The target is TRAF-interacting protein with FHA domain-containing protein B.

Target sequence: MEKPLTVLRVSLYHPTLGPSAFANVPPRLQHDTSPLLLGRGQDAHLQLQLPRLSRRHLSLEPYLEKGSALLAFCLKALSRKGCVWVNGLTLRYLEQVPLSTVNRVSFSGIQMLVRVEEGTSLEAFVCYFHVSPSPLIYRPEAEETDEWEGISQGQPPPGSG

Starting minibinder sequence: QRERERERRRERLLRKLKILEERGGYRVEESGDNYRIDFGDEDFVMNEKQALAFAERLIRRLQ

Here is the predicted structure of the unmutated complex.
């Protein structure tokens, strides 16, 4: 019972709707190791009331990586719209990507930053949510000036919101 | 320049992905600018930076 839970620190930002987009988001959510659903539907564990959001839009899913006794996490796109960006990757319906320590995610006008702090429990994890007063996605240091090529790369907010 | 730096990163990544295939049992395919990496029932899609981080993490555990 004393095993520390993995912590997902989730920051949320909407450039036009602001904090009202996240009125239903609790400050803390502990979840078992099933997929954590994000969407507009009533069965979503993180329910957001945005008309362009699918009822089941994406999930954060714990899994065990080969060679590890610790939970890792992936993000799975559940929307047929194909508009989930994760660190520059566009995920199509039912595709999934493993999460790193810091993950910048964009979907349906929402910017989401997921920070993963590993725990040792295999039974549950905990999310802490907060609404950011400022944009979460900006130019990464890995590329200099032309990493903003093409809209399909999940272009950060300066021009597209 | 940036293109040469991308080529060097790509070469580093391909070496690490080969290790994952040979020692970790992962299957890796390139798909455009992205990579599909799977093992058993797990099937992931990653860009170059994500794949590098993933491979480095897993290789540490193989040793």
């Amino acid at each position: 019972m004393e095993k520390p839970l993995t912590v997902l620190r989730v920051s949320l930002y909407h450039p036009t709707l602001g904090p009202s987009a996240f009125a239903n988001v609790p400050p803390r959510l502990q979840h078992d190791t099933s997929p954590l659903l994000l969407g507009r539907g009533q069965d979503a564990h993180l329910q957001l009331q945005l008309p362009r959001l699918s009822r089941r839009h994406l999930s954060l899913e714990p899994y065990l990586e080969k060679g590890s006794a610790l939970l890792a996490f992936c993000l799975k796109a559940l929307s047929r719209k194909g508009c989930v960006w994760v660190n520059g990757l566009t995920l199509r319906y039912l595709e999934q990507v493993p999460l790193s320590t810091v993950n910048r995610v964009s979907f349906s006008g929402i910017q989401m930053l997921v920070r993963v702090e590993e725990g040792t429990s295999l039974e549950a994890f905990v999310c802490y949510f907060h609404v950011s007063p400022s944009p979460l996605i900006y130019r990464p240091e890995a590329e200099e000036t032309d990493e903003w090529e093409g809209i399909s790369q999940g272009q950060p907010p300066p021009g597209s919101g | 320049q940036r293109e040469r730096e991308r080529e060097r990163r790509r070469e580093r990544l391909l070496r690490k992905l080969k290790i994952l295939e040979e020692r970790g049992g992962y299957r890796v395919e390139e798909s455009g600018d992205n990579y599909r990496i799977d093992f058993g029932d797990e099937d992931f899609v990653m860009n170059e930076k994500q794949a590098l981080a993933f491979a480095e993490r897993l290789i540490r555990r193989l040793q």

Every structure and every effect on binding described here is a computer prediction, with nothing measured at the bench.

### Variant 1: p.Ser31Val and p.Ala53Glu

The starting design is the initial reference. Neither binder Ser31 (strand 1) nor Ala53 (helix 2) touches the target consistently. Per the model, binding after these substitutions moves sharply downward, and no reliable bound pose emerges. The contacts don't explain this, though a disturbed binder fold is one possibility.

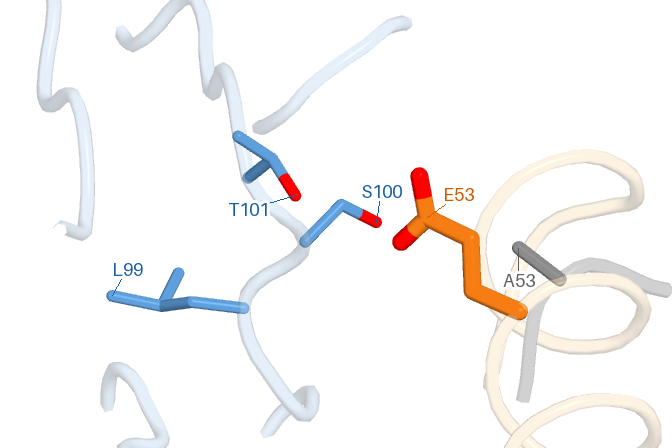
p.Ala53Glu overlaid on the reference pose, with the old side chain in gray, the new one in orange, and target Leu99, Ser100 and Thr101 in blue. Here and below, any dashes link polar atoms that lie close in one sampled model; only those that persist from model to model count as bonds in the text.

### Variant 2: p.Asn34Ile and p.Arg61Tyr

Binder Asn34 (strand 2) grazes target Leu89, while binder Arg61 (helix 2) forms a salt bridge with target Glu65 and rests against Gly67 and Ser68. With both substitutions, predicted affinity falls steeply, and the binder cannot be placed with confidence. Tyrosine lacks the charge for that bridge, a plausible cause, but the effects of the two changes aren't separated.

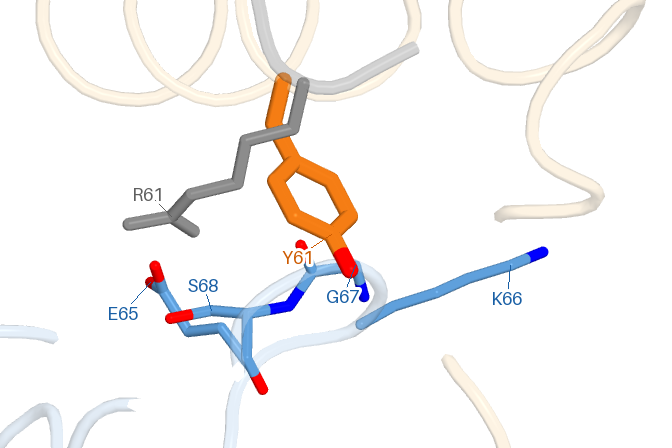
p.Arg61Tyr overlaid on the reference pose, beside target Glu65, Lys66, Gly67 and Ser68.

### Variant 3: p.Asn47Ala and p.Arg57Thr

Two changes are made to the binder: at loop residue Asn47, which hydrogen-bonds to the backbone of target Asn87, and at Arg57 (helix 2), which also bridges to target Glu65. The computed outcome for binding is a large decline, with no dependable pose. Alanine has no side-chain hydrogen-bonding group and threonine has no charge, so either loss could matter.

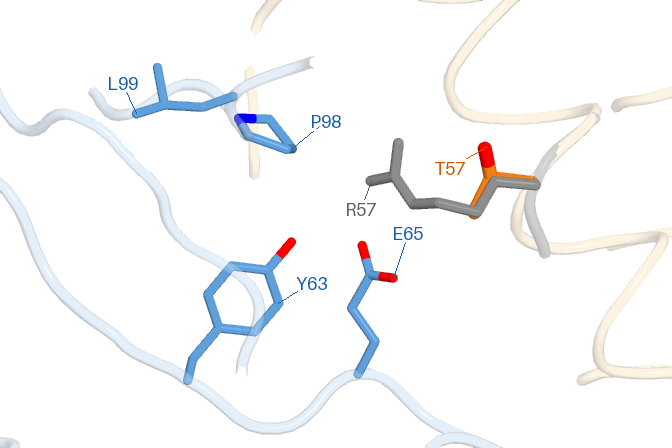
p.Arg57Thr overlaid on the reference pose, with target Tyr63, Glu65, Pro98 and Leu99.

### Variant 4: p.Phe54Asp

Binder Phe54, in helix 2, lies against target Pro98. The predicted call on p.Phe54Asp: far worse. No convincing complex is found. An aromatic face suits proline's nonpolar ring, whereas aspartate probably leaves a gap and introduces a charge that is costly to bury.

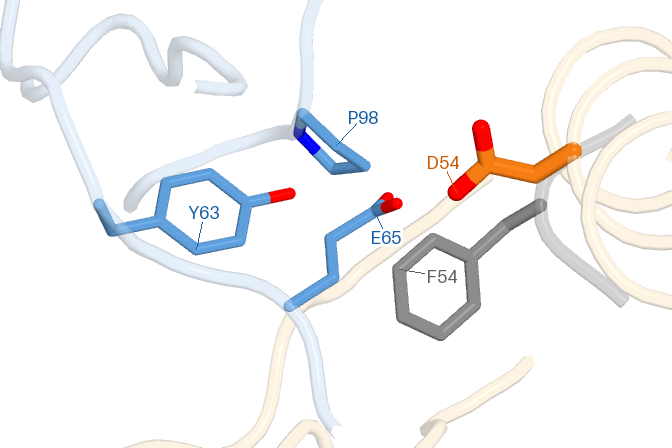
p.Phe54Asp beside target Tyr63, Glu65 and Pro98.

### Variant 5: p.Arg27Glu and p.Arg61Gln

Binder Arg27 (strand 1) has no lasting target contact, while Arg61 pairs with target Glu65 and leans on Gly67 and Ser68. Benchmarked against the reference, this variant ranks much lower for predicted binding, and its placement is uncertain. The missing salt bridge may be responsible, although the charge reversal at binder position 27 could contribute.

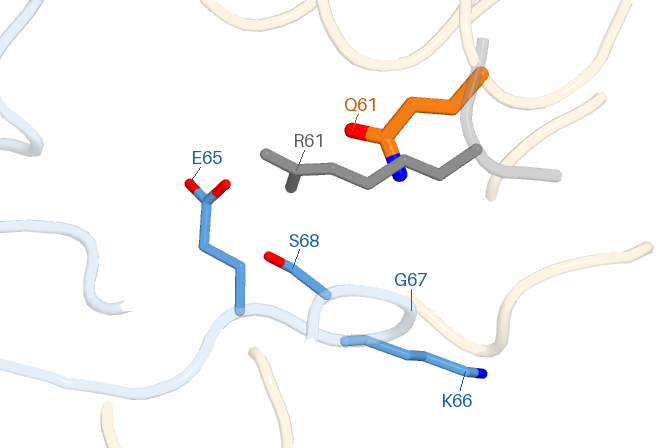
p.Arg61Gln overlaid on the reference pose, near target Glu65 through Ser68.

### Variant 6: p.Arg57Asn

Here binder Arg57, a salt-bridge partner of target Glu65, changes alone. For modelled binding, p.Arg57Asn is strongly detrimental, leaving no trustworthy pose. Asparagine is both shorter and uncharged, so the likely problem is lost reach, lost charge, or both.

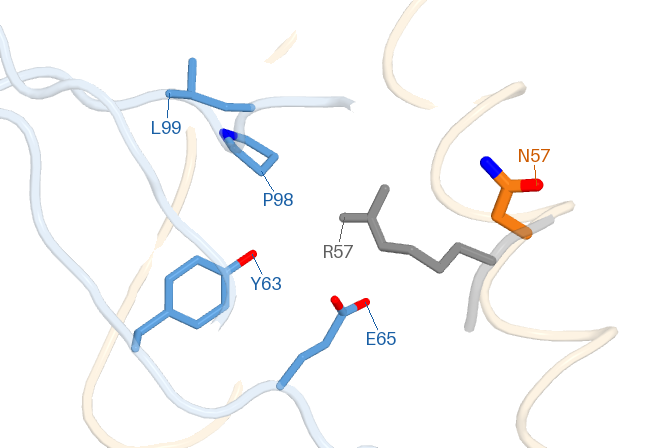
p.Arg57Asn with target Tyr63, Glu65, Pro98 and Leu99.

### Variant 7: p.Tyr26Phe and p.Arg57Leu

Binder loop residue Tyr26 brushes target Lys66, and binder Arg57 pairs with target Glu65. Per the model, binding after these substitutions drops far below the reference, and the pose is unresolved. Leucine suits a helix but cannot pair with a carboxylate, which probably explains the drop. Any cost of removing the tyrosine hydroxyl is masked.

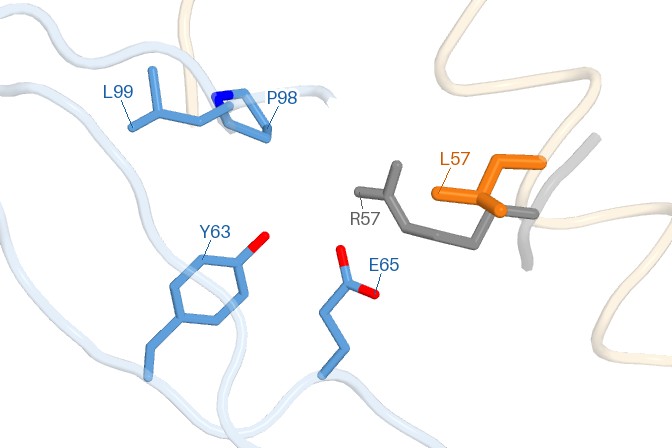
p.Arg57Leu overlaid on the reference pose, with target Tyr63, Glu65, Pro98 and Leu99.

### Variant 8: p.Arg9Met and p.Asp43Ser

Binder Arg9 (helix 1) makes no persistent target contact, and Asp43 (strand 3) uses its backbone to hydrogen-bond to target Gln96. With this pair, computed affinity falls sharply, and no clear binding mode remains. Serine offers the same backbone groups, so the contacts give no obvious explanation.

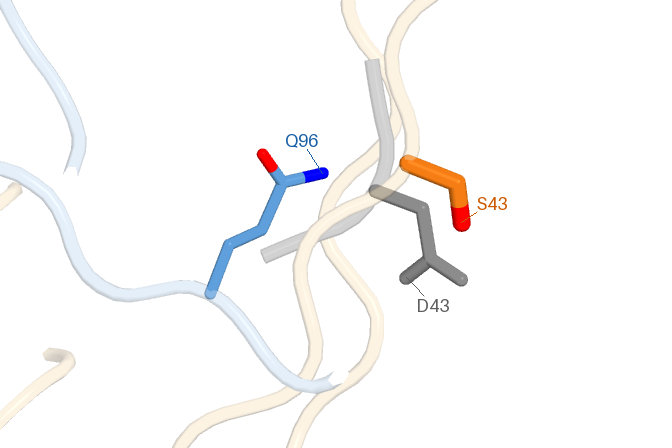
p.Asp43Ser next to target Gln96.

### Variant 9: p.Met46Gln

A change is made at binder Met46, a strand 3 residue that sits against target Pro98. The predicted outcome for binding is a steep decline, without a reliable pose. Glutamine is about as long as methionine, which suggests that this spot needs nonpolar character as well as the appropriate size.

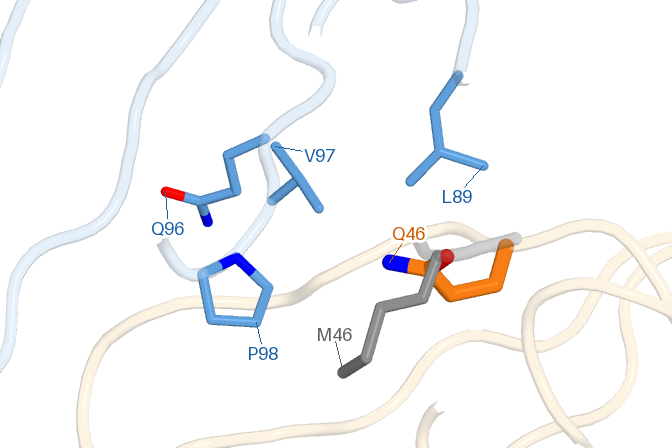
p.Met46Gln among target Leu89, Gln96, Val97 and Pro98.

### Variant 10: p.Phe39Trp and p.Phe44Lys

Binder loop residue Phe39 rests on target Lys66. Binder Phe44 (strand 3) nestles among target Tyr63, Cys74, Gln96, Val97 and Pro98. The model's call on the pair: far worse, with no credible docking arrangement. Lysine's charge seems ill-suited to that largely nonpolar patch, but this variant alone cannot apportion the loss.

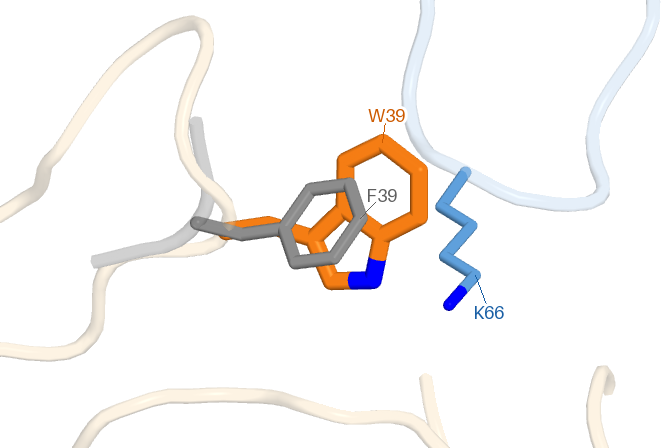
p.Phe39Trp overlaid on the reference pose, beside target Lys66.

### Variant 11: p.Arg57Gln

This substitution puts an amide where binder Arg57 bridges to target Glu65. Benchmarked against the reference, the variant ranks far lower for computed binding and has no settled pose. Glutamine reaches farther than asparagine and can donate hydrogen bonds, so the result suggests that polarity cannot stand in for arginine's long, charged side chain.

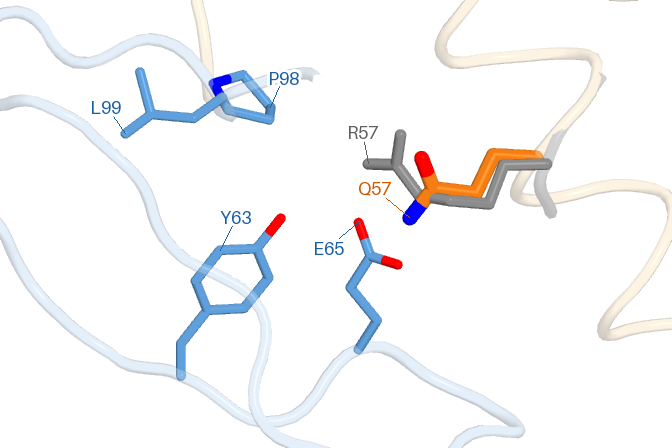
p.Arg57Gln overlaid on the reference pose, near target Tyr63, Glu65, Pro98 and Leu99.

### Variant 12: p.Tyr26Phe and p.Val45Tyr

Binder Tyr26 lightly contacts target Lys66. Binder Val45 (strand 3) fits against target Leu89 and Glu95 and shares a backbone-to-backbone hydrogen bond with Gln96. For predicted binding, the combination is highly detrimental, and the complex is poorly defined. A bulky tyrosine might pry the paired strands apart, though p.Tyr26Phe has not been tested alone and cannot be cleared.

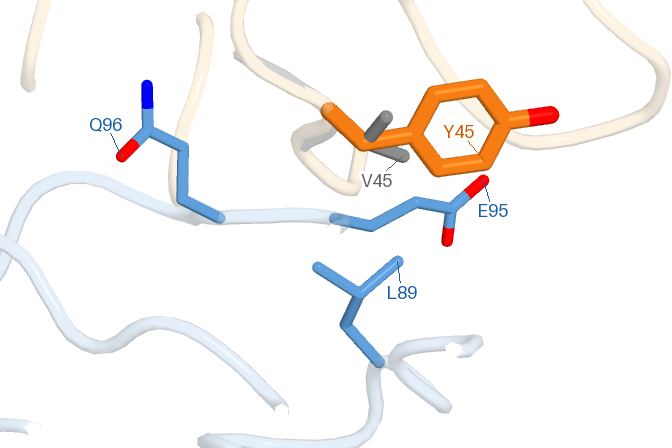
p.Val45Tyr overlaid on the reference pose, with target Leu89, Glu95 and Gln96.

### Variant 13: p.Phe44Thr

Binder Phe44 covers the patch formed by target Tyr63, Cys74 and Gln96 through Pro98. Per the model, binding after p.Phe44Thr moves a long way downward, with no dependable placement. Threonine is comfortable in strands but is probably too small and polar to replace the ring. The starting design remains the reference.

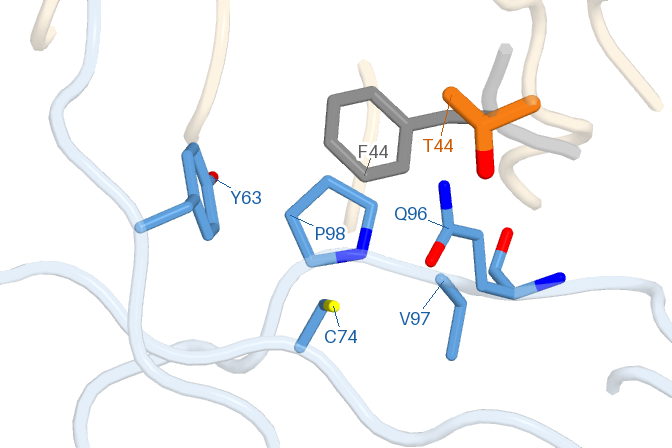
p.Phe44Thr overlaid on the reference pose, among target Tyr63, Cys74, Gln96, Val97 and Pro98.

### Variant 14: p.Phe39Trp

Binder Phe39, which rests on target Lys66, now changes by itself. With p.Phe39Trp, the predicted affinity of the binder rises, and this variant becomes the reference.

Trp39 keeps the contact with target Lys66 and extends it to Tyr63, Leu64 and Glu65, while binder Arg61 gains packing against target Glu65. The larger indole ring probably helps by covering more of this stretch. The result also points to p.Phe44Lys as the damaging substitution in variant 10.

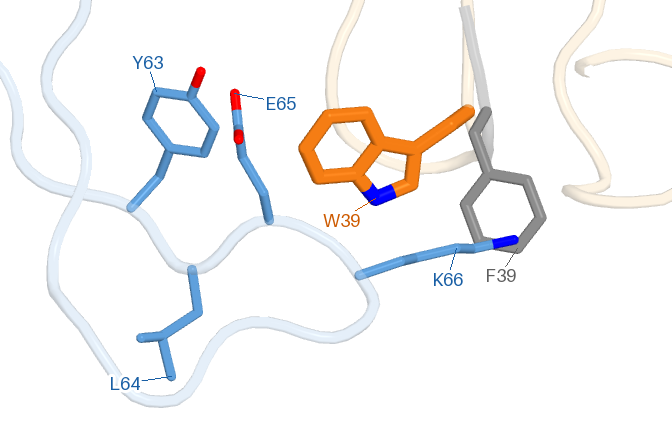
p.Phe39Trp with target Tyr63, Leu64, Glu65 and Lys66.

### Variant 15: p.Arg36Tyr

A change is made at binder Arg36 (strand 2), which bridges to target Glu95 in the starting design but has no consistent target contact in the current reference. The modelled outcome for binding is a large decline, so the substitution is dropped.

Tyr36 only skims target Glu95, and binder Arg61 loses its contact with target Gly67. These small shifts hardly explain so large an effect, though removing positive charge near Glu95 may play a part.

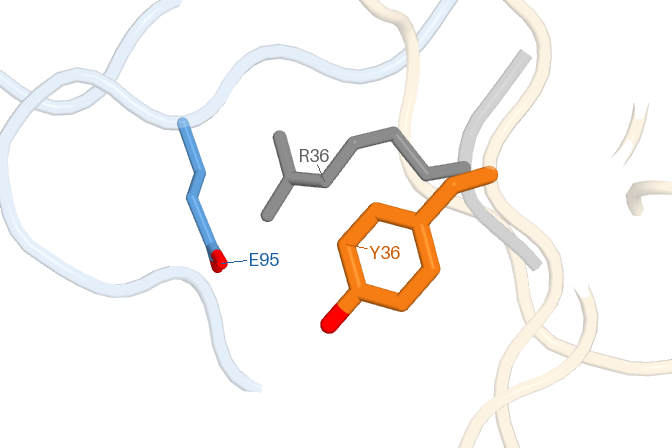
p.Arg36Tyr near target Glu95.

### Variant 16: p.Asn34Arg and p.Glu48Leu

Binder Asn34 makes only glancing contact with target Leu89, and binder Glu48 (helix 2) has no regular target partner. The predicted call on this pair: better. Both substitutions join Trp39 in the new reference.

Arg34 forms a salt bridge with target Glu95, hydrogen-bonds to the backbone of Thr90, and lies against Arg92 despite their like charges. Elsewhere, binder Glu42 gains packing against target Tyr63, while binder Leu58 loosens from target Glu65. Since Leu48 makes no stable target contact, Arg34 is the likelier source of the gain, but neither change is isolated.

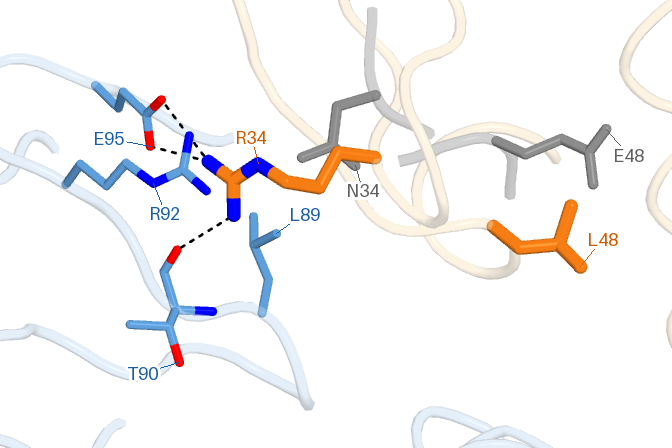
p.Asn34Arg and p.Glu48Leu with target Leu89, Thr90, Arg92 and Glu95.

### Variant 17: p.Glu42Lys and p.Leu58Ile

Binder loop residue Glu42 lies against target Tyr63 and hydrogen-bonds to Gln96, and binder Leu58 (helix 2) just reaches target Glu65. Benchmarked against the reference, the variant ranks about equally for predicted binding and is not carried forward.

Lys42 stays against target Tyr63 and trades the Gln96 bond for a salt bridge with target Glu61. Binder Ile58 settles against target Glu65, and binder Asp43 gains a hydrogen bond to target Gln96. Gains and losses may cancel, or the new contacts may simply be worth little.

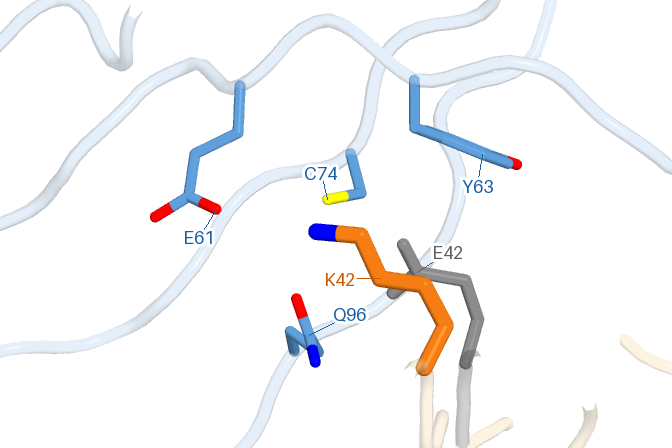
p.Glu42Lys with target Glu61, Tyr63, Cys74 and Gln96.

### Variant 18: p.Leu58Ile and p.Arg61Gln

Binder Leu58 grazes target Glu65, while binder Arg61 bridges to that glutamate and packs against it, Gly67 and Ser68. For computed binding, the pair is severely detrimental, and no reliable pose is found. Ile58 appears tolerated in variant 17, so suspicion falls on the loss of the arginine.

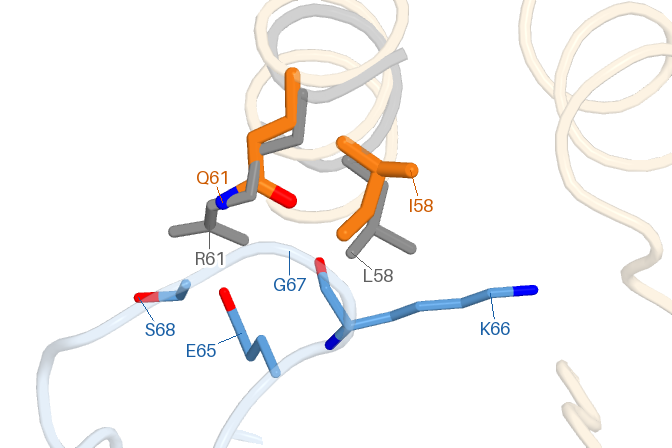
p.Arg61Gln and p.Leu58Ile overlaid on the reference pose, beside target Glu65 through Ser68.

### Variant 19: p.Arg61Gln

Binder Arg61, with its contacts to target Glu65, Gly67 and Ser68, is now replaced alone. Per the model, binding moves sharply downward relative to the reference, and the binder's position becomes uncertain. This substitution is therefore damaging by itself, even with Trp39 and Arg34 present. Tyrosine and glutamine both lack arginine's charge, so the salt bridge is the likely common factor in the losses at this position.

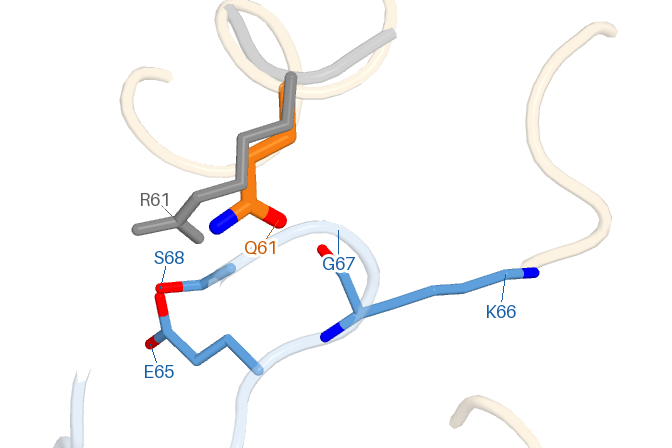
p.Arg61Gln overlaid on the reference pose, with target Glu65, Lys66, Gly67 and Ser68.

### What this target wants from a binder

The best design is variant 16, which carries p.Asn34Arg, p.Phe39Trp and p.Glu48Leu. It ranks far above the starting design for predicted binding, and its interface is modelled with confidence.

Final sequence: QRERERERRRERLLRKLKILEERGGYRVEESGDRYRIDWGDEDFVMNLKQALAFAERLIRRLQ

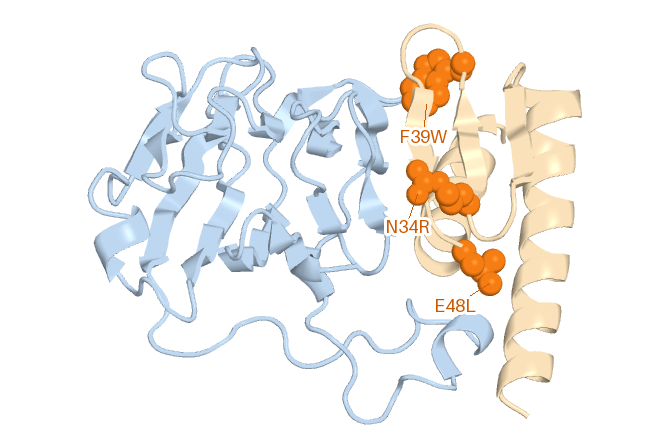
The whole final complex, with the target in pale blue, the binder in pale orange, and side chains that differ from the start as orange spheres.

The predictions favor a nonpolar center built on a binder strand that pairs with the target backbone at Gln96. Binder position 44 calls for an aromatic ring over target Tyr63, Cys74, Val97 and Pro98, supported by hydrophobic Met46 and Phe54 against that same proline. A compact residue such as valine looks safest at binder position 45, though that evidence comes from a double substitution.

Beside this center, the predictions favor long, positively charged side chains at both binder positions 57 and 61, facing target Glu65. Neither arginine appears able to cover for the other. Binder Asn47 and Gln50 add hydrogen bonds to the target backbone at Asn87 and Val86, respectively, but their individual value is untested.

The predicted gains come at the edges. Tryptophan is preferred over phenylalanine at binder position 39, where it rests against target Tyr63 in the final model. Arginine at binder position 34, introduced together with Leu48, reaches target Thr90 and Glu95. Binder positions 42 and 58 seem to allow some variation.

The predictions argue against putting polar or charged residues at binder positions 44, 46 and 54, neutralizing Arg57 or Arg61, and assuming that a residue such as Arg36 is free to change just because it shows no lasting contact with the target.